The target was a type III secretion system chaperone from a Gammaproteobacteria bacterium.

Target sequence: MSQSVMENILAEFGASIGIPDLRPDAEQRCNLMFDDVAVSFELGGGDGSLYIYSLLGDVPETGAEAAYADLLGANYSFGGTGGSTLSVDPRTGGIVLIREERLEALRLPTFEAVVQDFVNVAEQWMNRIRKGEFGGPGDEVPEDPEPPGTPMMRV

Starting minibinder sequence: RPYEELSEESLARIRERIREQFLFQPGPVSEEDVERAMALVEESAGERRLKDRRVFVIPLPPR

The predicted pose of the binder on its target:
């Protein structure tokens, strides 16, 4: 059931962007690249979830504390992640953006919007990580003027 | 279209990105896998778009 839903939404998405026969592989994964942003789609373990994720870069060896603080701050505000989660693989230092979607609720326009937003957020973080723009100057990351504890409603 | 043909510099960046993504996934990675992916990139350059972004299909190596 979930496998066929994933197959259908990917086929529709592929057709809308000029990729005929877009489908998951034998391990229920689909990997695309939007310019230089790699995005993987993976079927969850039978619970109807689709995981969307991207490796953004690595935590720097110097200034790691500022990097962790910025990553945590982005997750807190929702404005820095667009409804996705930033995580760090503690064994590799890999910074990953992850988003979960319910397959049964997905329709092509919603899926396209989710993918577009995910790619934009991933690109912004890839650029920030590559440039090492954590904590120090503070002028490359617009600070959200909203205080903590009053999160924006997502629509 | 802002991307009619991929420059050699752009192809090098894409290749490195593919290698990084393959190494992130579980399982072995070979240069043959990377080259197969790059062949697909070169075949499809400029034809597939989500808004202003080129889209490539990059098959992952088996686990």
């Amino acid at each position: 059931m979930s496998q066929s839903v994933m197959e259908n939404i990917l086929a529709e998405f592929g057709a809308s962007i000029g990729i005929p026969d877009l489908r998951p592989d034998a391990e229920q994964r689909c990997n695309l690249m939007f310019d230089d942003v790699a995005v993987s789609f993976e079927l969850g373990g039978g619970d109807g979830s689709l995981y969307i994720y991207s490796l953004l870069g690595d935590v720097p060896e110097t200034g790691a504390e500022a990097a962790y603080a910025d990553l945590l701050g982005a997750n807190y505000s929702f404005g820095g992640t667009g409804g996705s989660t930033l995580s760090v693989d503690p064994r590799t230092g890999g910074i990953v953006l992850i988003r979960e979607e319910r397959l049964e609720a997905l329709r092509l326009p919603t899926f396209e919007a989710v993918v577009q937003d995910f790619v934009n957020v991933a690109e912004q973080w890839m650029n920030r990580i590559r440039k090492g723009e954590f904590g120090g100057p503070g002028d490359e990351v617009p600070e959200d003027p909203e205080p903590p504890g009053t999160p924006m409603m997502r629509v | 279209r802002p991307y009619e043909e991929l420059s050699e510099e752009s192809l090098a960046r894409i290749r490195e990105r593919i290698r990084e993504q393959f190494l992130f996934q579980p399982g072995p990675v070979s240069e043959e896998d990377v080259e197969r992916a790059m062949a697909l990139v070169e075949e499809s350059a400029g034809e597939r778009r989500l808004k202003d972004r080129r889209v490539f299909v990059i098959p992952l190596p088996p686990r």

All structures and changes in binding described here were predicted by computation, not measured.

## Trial 1: position 25

The starting design served as the first parent, the best design so far. It was mutated from Q to R at position 25, where the loop glutamine had hydrogen-bonded to target Y53. The variant was predicted to bind more weakly and was set aside. The arginine lost that bond and lay near target R29, so repulsion between positive charges probably contributed.

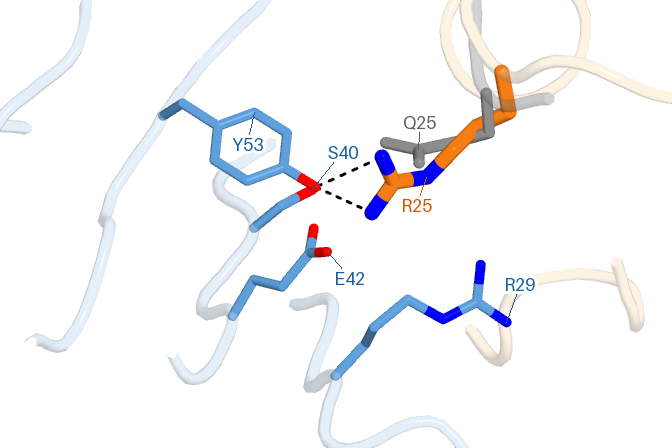
Q to R at position 25 near target R29 and Y53, with the old side chain gray, the new one orange and target residues blue. Only one of the repeated predictions is pictured each time, with dashes for its possible hydrogen bonds; the description keeps to bonds found in a majority of the models.

## Trial 2: positions 54 and 56

The binder received R to H at position 54 and F to L at position 56. R54 had bonded through its backbone to target D35, while F56 had both paired with the backbone of target M33 and packed against that residue. Together the mutations were predicted to destabilize the complex. The backbone bonds survived, but the leucine no longer packed against M33, a plausible cause that this pair could not isolate.

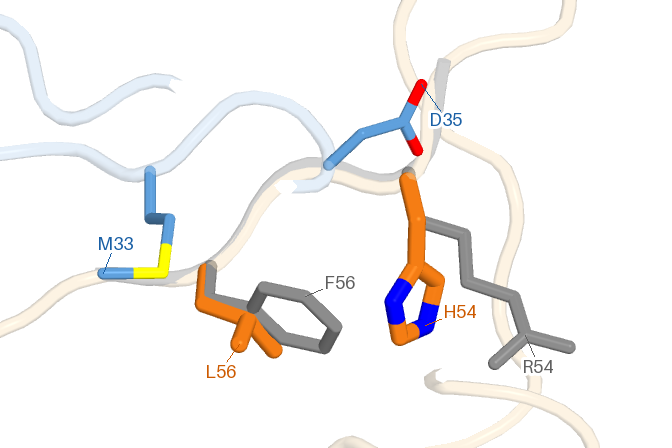
R to H at position 54 and F to L at position 56, with target M33 and D35.

## Trial 3: positions 24 and 55

This trial combined F to Y at position 24 with V to W at position 55. The helix residue F24 had rested on target Y53, L55 and V96, and the strand residue V55 on target I17, I19, L32 and F34. Much weaker binding was predicted, and no reliable bound structure emerged. Tryptophan may have been too large for the valine's hydrophobic site, though the tyrosine could not be ruled out.

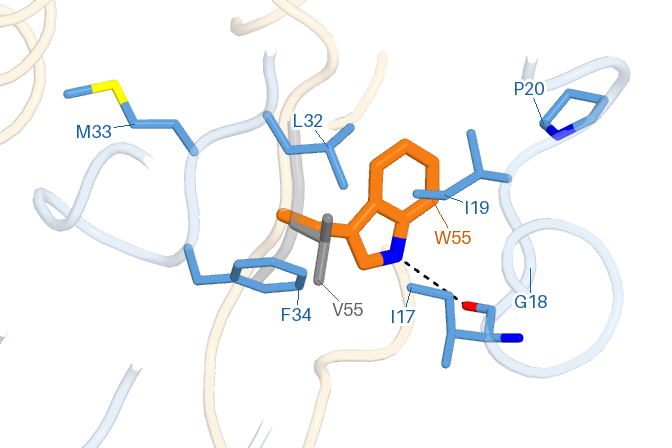
V to W at position 55, with target I17, I19, L32 and F34.

## Trial 4: positions 62 and 63

The binder's tail was changed from P to L at position 62 and R to K at position 63. P62 had only grazed target E27 and R29, whereas R63 had packed against both and formed salt bridges with target E27 and E42. The pair was predicted to destabilize the complex greatly. The lysine made no salt bridges, and binder L60 and P61 lost contacts with R29, suggesting that the whole tail had loosened.

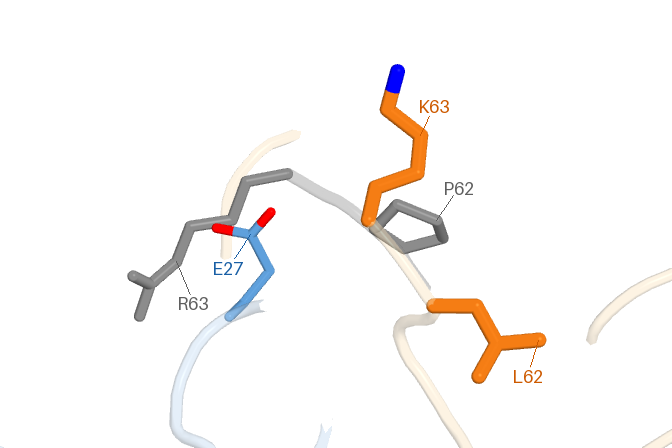
P to L at position 62 and R to K at position 63 near target E27, with the old binder superimposed on the new pose.

## Trial 5: positions 53 and 58

The mutations were R to V at position 53 and I to F at position 58. R53 had lain against target F34, D35 and V119, with a hydrogen bond to N120 and a salt bridge to E123. I58 had bonded through its backbone to target N31. The variant was predicted to bind far more weakly and could not be placed with confidence. Valine cannot reproduce arginine's polar contacts, but either mutation might have been responsible.

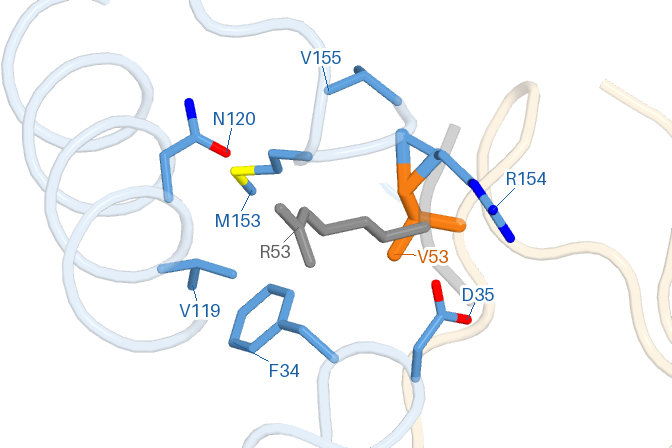
R to V at position 53, with target F34, D35, V119 and N120.

## Trial 6: position 54

R to K at position 54 revisited the residue whose backbone bonded to target D35. Predicted binding was essentially unchanged, and the parent was retained. Lysine preserved both the charge and the backbone bonds, which probably explained the tolerance.

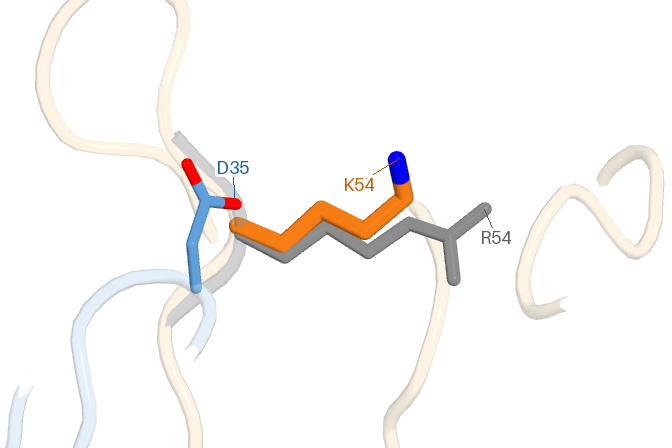
R to K at position 54, beside target D35.

## Trial 7: position 62

P to V at position 62 replaced the proline that lightly touched target E27 and R29. This mutation alone was predicted to destabilize the complex severely. The valine still brushed R29, but the backbone bonds from binder P61 to target R29 and from binder I58 to target N31 disappeared. Proline's ring restricts the backbone, so it may have held its neighbors in position.

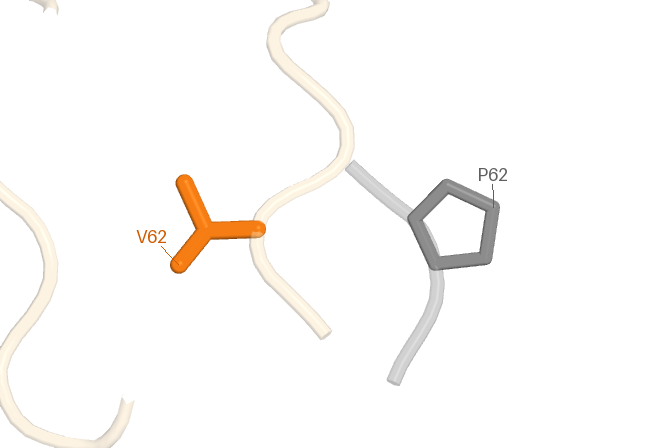
P to V at position 62, with the old binder superimposed on the new pose and no target residue near enough to draw.

## Trial 8: positions 50 and 60

L to K at position 50 accompanied L to I at position 60. L50 had nestled among target F13, I17, F34, V115 and Q116, and L60 had packed against target R29 and N31. The design was predicted to bind more weakly. The isoleucine kept the old contacts and added target C30, but the lysine retained only I17, and binder R49 lost its backbone bond to that residue. A charge in a largely hydrophobic pocket seemed the likelier cause.

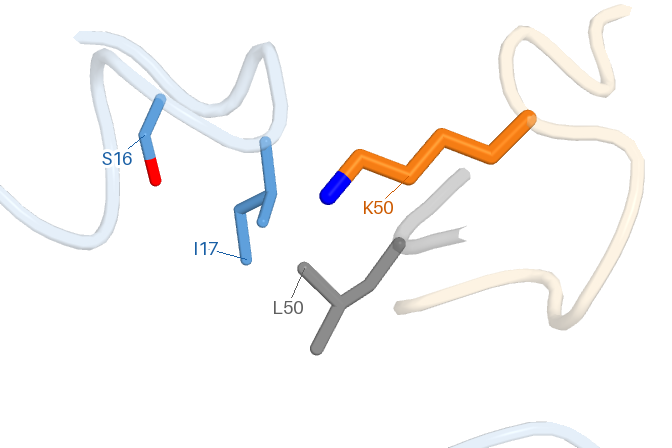
L to K at position 50 near target S16 and I17, with the old binder superimposed on the new pose.

## Trial 9: positions 22 and 53

Here F to L at position 22 was paired with R to T at position 53. F22 had made no lasting target contact, while R53 had reached target F34, D35, V119, N120 and E123. A large destabilization of the complex was predicted. The threonine touched only F34 and D35, apparently too short to reach the target helix bearing the others. The leucine made no steady contact either, but could have altered the binder's own packing.

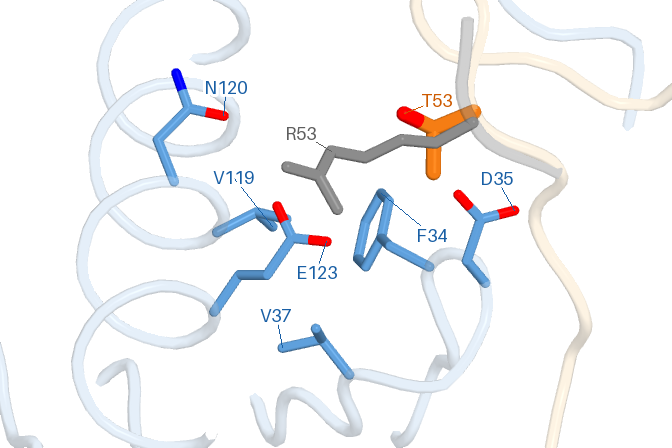
R to T at position 53, with target F34, D35, V119, N120 and E123.

## Trial 10: position 56

F to Q at position 56 changed the ring that lay against target M33. The variant was predicted to bind much more weakly. Although the backbone bond to M33 remained, the packing vanished and the binder adopted a different pose. Leucine had lost the same packing, suggesting that the methionine favored a broad aromatic partner.

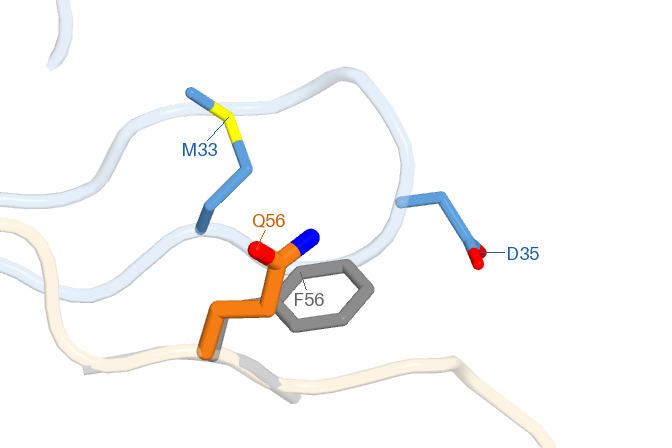
F to Q at position 56, with target M33 and D35.

## Trial 11: position 21

The binder's helix was mutated from Q to Y at position 21, where glutamine had packed only against target A38. The design was predicted to bind more tightly and became the parent. The tyrosine contacted target A38, S54 and L55, and hydrogen-bonded to S40 and the backbone of Y53. Its ring and hydroxyl probably suited a site offering both packing surface and polar partners.

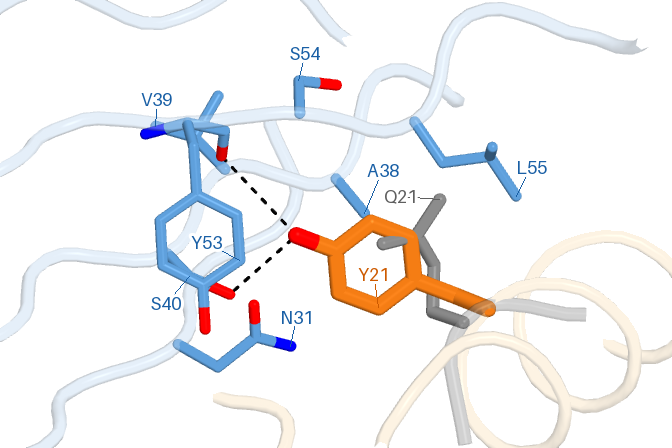
Q to Y at position 21, with target A38, S40, Y53, S54 and L55.

## Trial 12: positions 21 and 24

Y to H at position 21 was combined with F to W at position 24. Y21 had made the contacts just described, and F24 had rested on target Y53, L55 and V96. The variant was predicted to bind about as tightly as the parent, which was kept. Histidine retained only target A38 and S40, while tryptophan added packing against target T92 and hydrogen bonds to D89 and R91. A loss at one position may have offset a gain at the other.

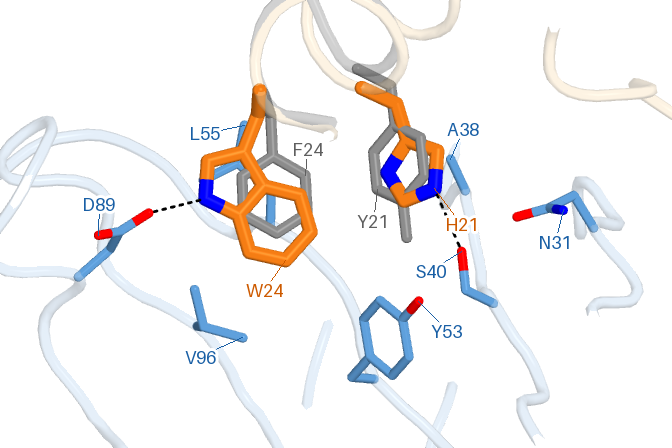
Y to H at position 21 and F to W at position 24, with target A38, S40, Y53, L55, D89 and V96.

## Trial 13: position 25

Q to L at position 25 replaced the hydrogen-bonding partner of target Y53. The mutation was predicted to destabilize the complex. Leucine hardly touched Y53, and binder I58 lost a backbone bond to target N31. Together with the arginine result, this suggested a preference for a neutral polar side chain.

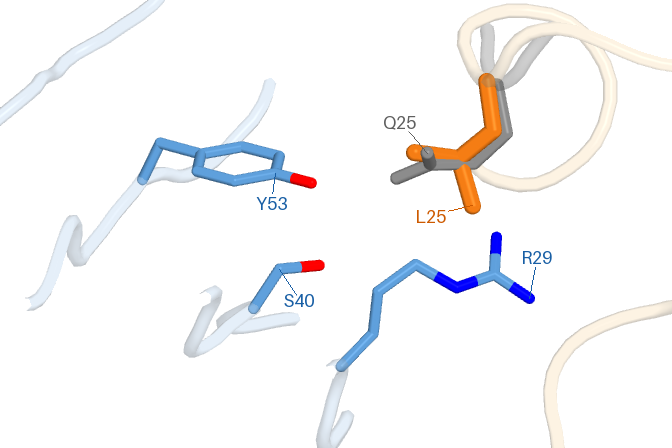
Q to L at position 25, with target R29, S40 and Y53.

## Trial 14: position 62

P to R at position 62 again altered the residue at the edge of target E27 and R29. Weaker binding was predicted. The arginine found no steady partner, even with E27 nearby. Every replacement of this proline had fared poorly, consistent with a role in shaping the tail.

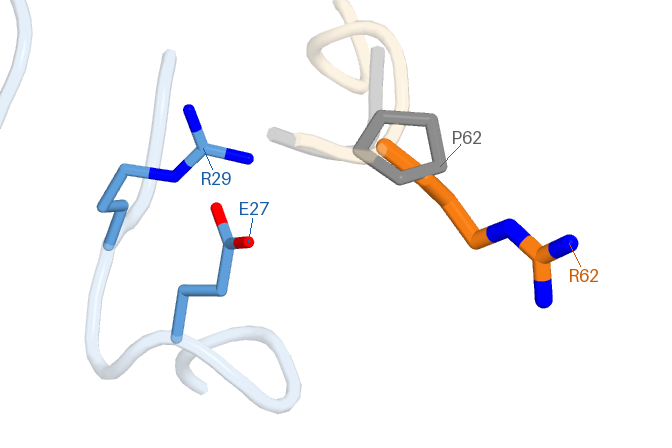
P to R at position 62, with target E27 and R29.

## Trial 15: positions 57 and 60

The binder received V to L at position 57 and L to M at position 60. V57 had packed against target I19 and L32, and L60 against target R29 and N31. The combination was predicted to destabilize the complex. Methionine preserved its predecessor's contacts, but the new leucine lost I19, and binder I58 lost a backbone bond to N31. The strand may have fitted better with the compact valine, although neither mutation was tried alone.

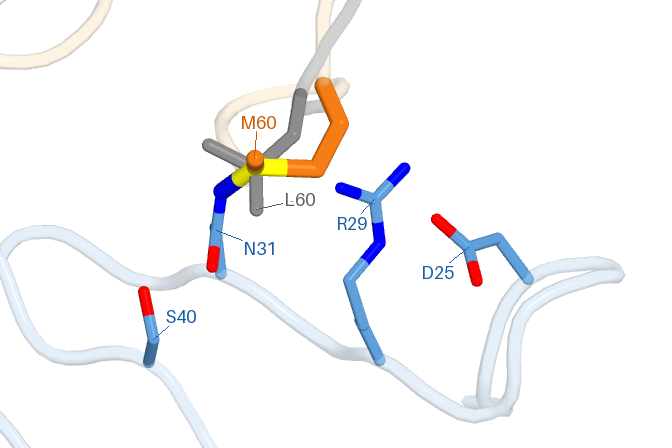
L to M at position 60, with target R29 and N31.

## Trial 16: position 53

R to H at position 53 changed a residue that, in this parent, formed salt bridges with target D35 and E123 alongside its other contacts. Predicted binding stayed about level, so the arginine was kept. Histidine packed against target F34, D35 and V119 and hydrogen-bonded to E123. Unlike threonine, it reached the target helix, and that reach seemed to matter more than a salt bridge.

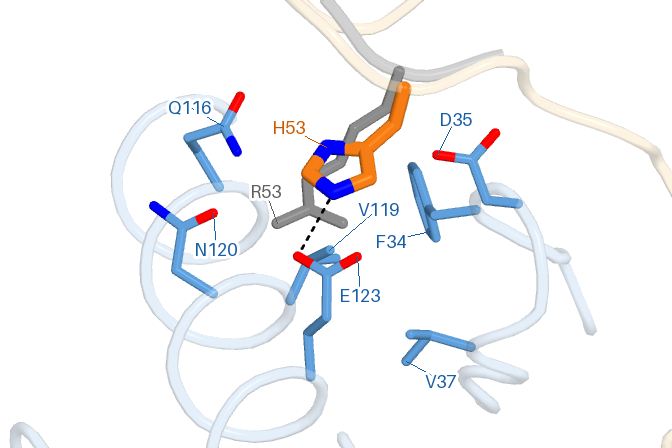
R to H at position 53, with target F34, D35, V119 and E123.

## Trial 17: positions 21 and 24

This trial introduced Y to W at position 21 and F to V at position 24. Y21 had engaged target A38, S40 and Y53 through L55, while F24 had covered target Y53, L55 and V96. The design was predicted to bind more weakly. Tryptophan kept A38 and S40 but otherwise turned toward target N31, L32, M33 and V39, and valine touched only target L55 and T92. With neither residue engaging target Y53 or V96, this surface was probably less well filled.

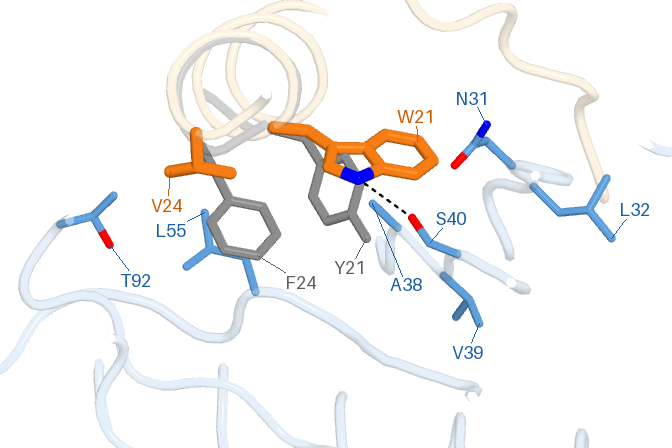
Y to W at position 21 and F to V at position 24, with target N31, A38, S40, L55 and T92.

## Trial 18: positions 24 and 48

F to W at position 24 was paired with R to Y at position 48. F24 had packed against target Y53, L55 and V96, while R48 had touched target I19 and bonded to the backbone of G18. The pair was predicted to stabilize the complex greatly, and the variant became the parent.

Tryptophan kept the old packing, added target T92 and hydrogen-bonded to D89, an interaction unavailable to phenylalanine. Tyrosine lay along target G18, I19 and P20, a loop likely to suit a flat ring. Either mutation or both could have supplied the gain. Binder Q25 lost its bond to target Y53, so that bond appeared dispensable here.

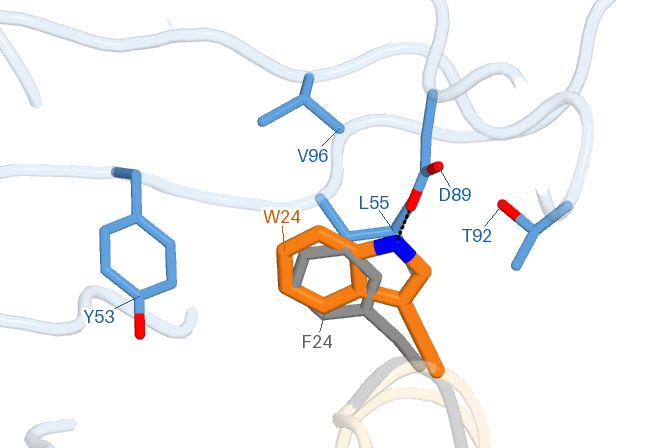
F to W at position 24, with target Y53, L55, D89, T92 and V96.

## Trial 19: positions 28 and 54

The mutations were P to S at position 28 and R to Q at position 54. P28 had no persistent target contact, and R54 now formed a salt bridge with target D35 besides its backbone bonds. The predicted stability of the complex was little changed, and the parent stood. Serine remained out of steady contact, and glutamine kept the backbone bonds without the salt bridge, suggesting that charge mattered little at position 54.

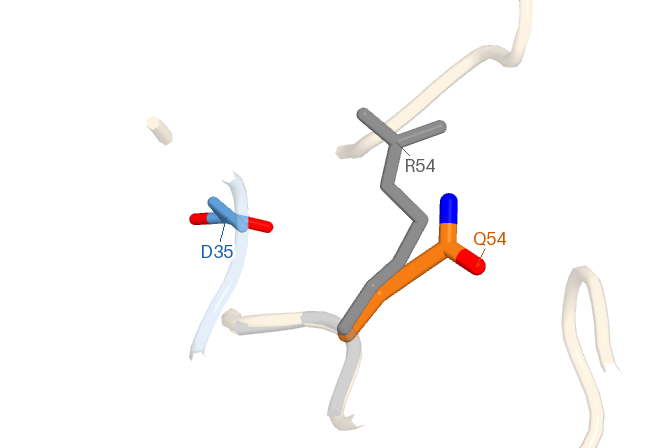
R to Q at position 54, beside target D35.

## The resulting design

The best design came from trial 18 and carried Q to Y at position 21, F to W at position 24 and R to Y at position 48. It was predicted to bind far more tightly than the starting design, with a confidently modelled interface.

Final sequence: RPYEELSEESLARIRERIREYFLWQPGPVSEEDVERAMALVEESAGEYRLKDRRVFVIPLPPR

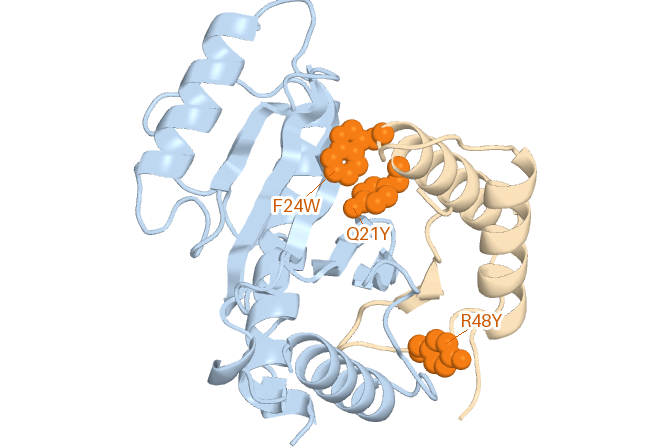
The whole final complex, with the target pale blue, the binder pale orange and the mutated side chains as orange spheres.

## What the predictions favored

The predictions favored a binder whose residues 54 to 58 paired through the backbone with target N31, M33 and D35. Along and beside this strand, the preferred binder residues were compact valines at positions 55 and 57, phenylalanine at 56 against target M33, and leucine at 50 in the hydrophobic pocket. Position 53 suited arginine or histidine, both able to reach target V119 and E123, while position 54 accepted lysine or glutamine.

The predicted gains came from binder aromatics: Y21, with hydrogen bonds to target S40 and Y53, and the combination of W24 near target D89 with Y48 against the target's G18 to P20 loop. In the binder's tail, the predictions favored keeping P62, probably for shape, and R63 for the nearby target glutamates.

They argued most directly against replacing binder P62, putting glutamine at position 56, or putting arginine or leucine at 25. Paired mutations also cautioned, less conclusively, against a charge at binder position 50, short side chains at 24 or 53, and added bulk at 55 or 57.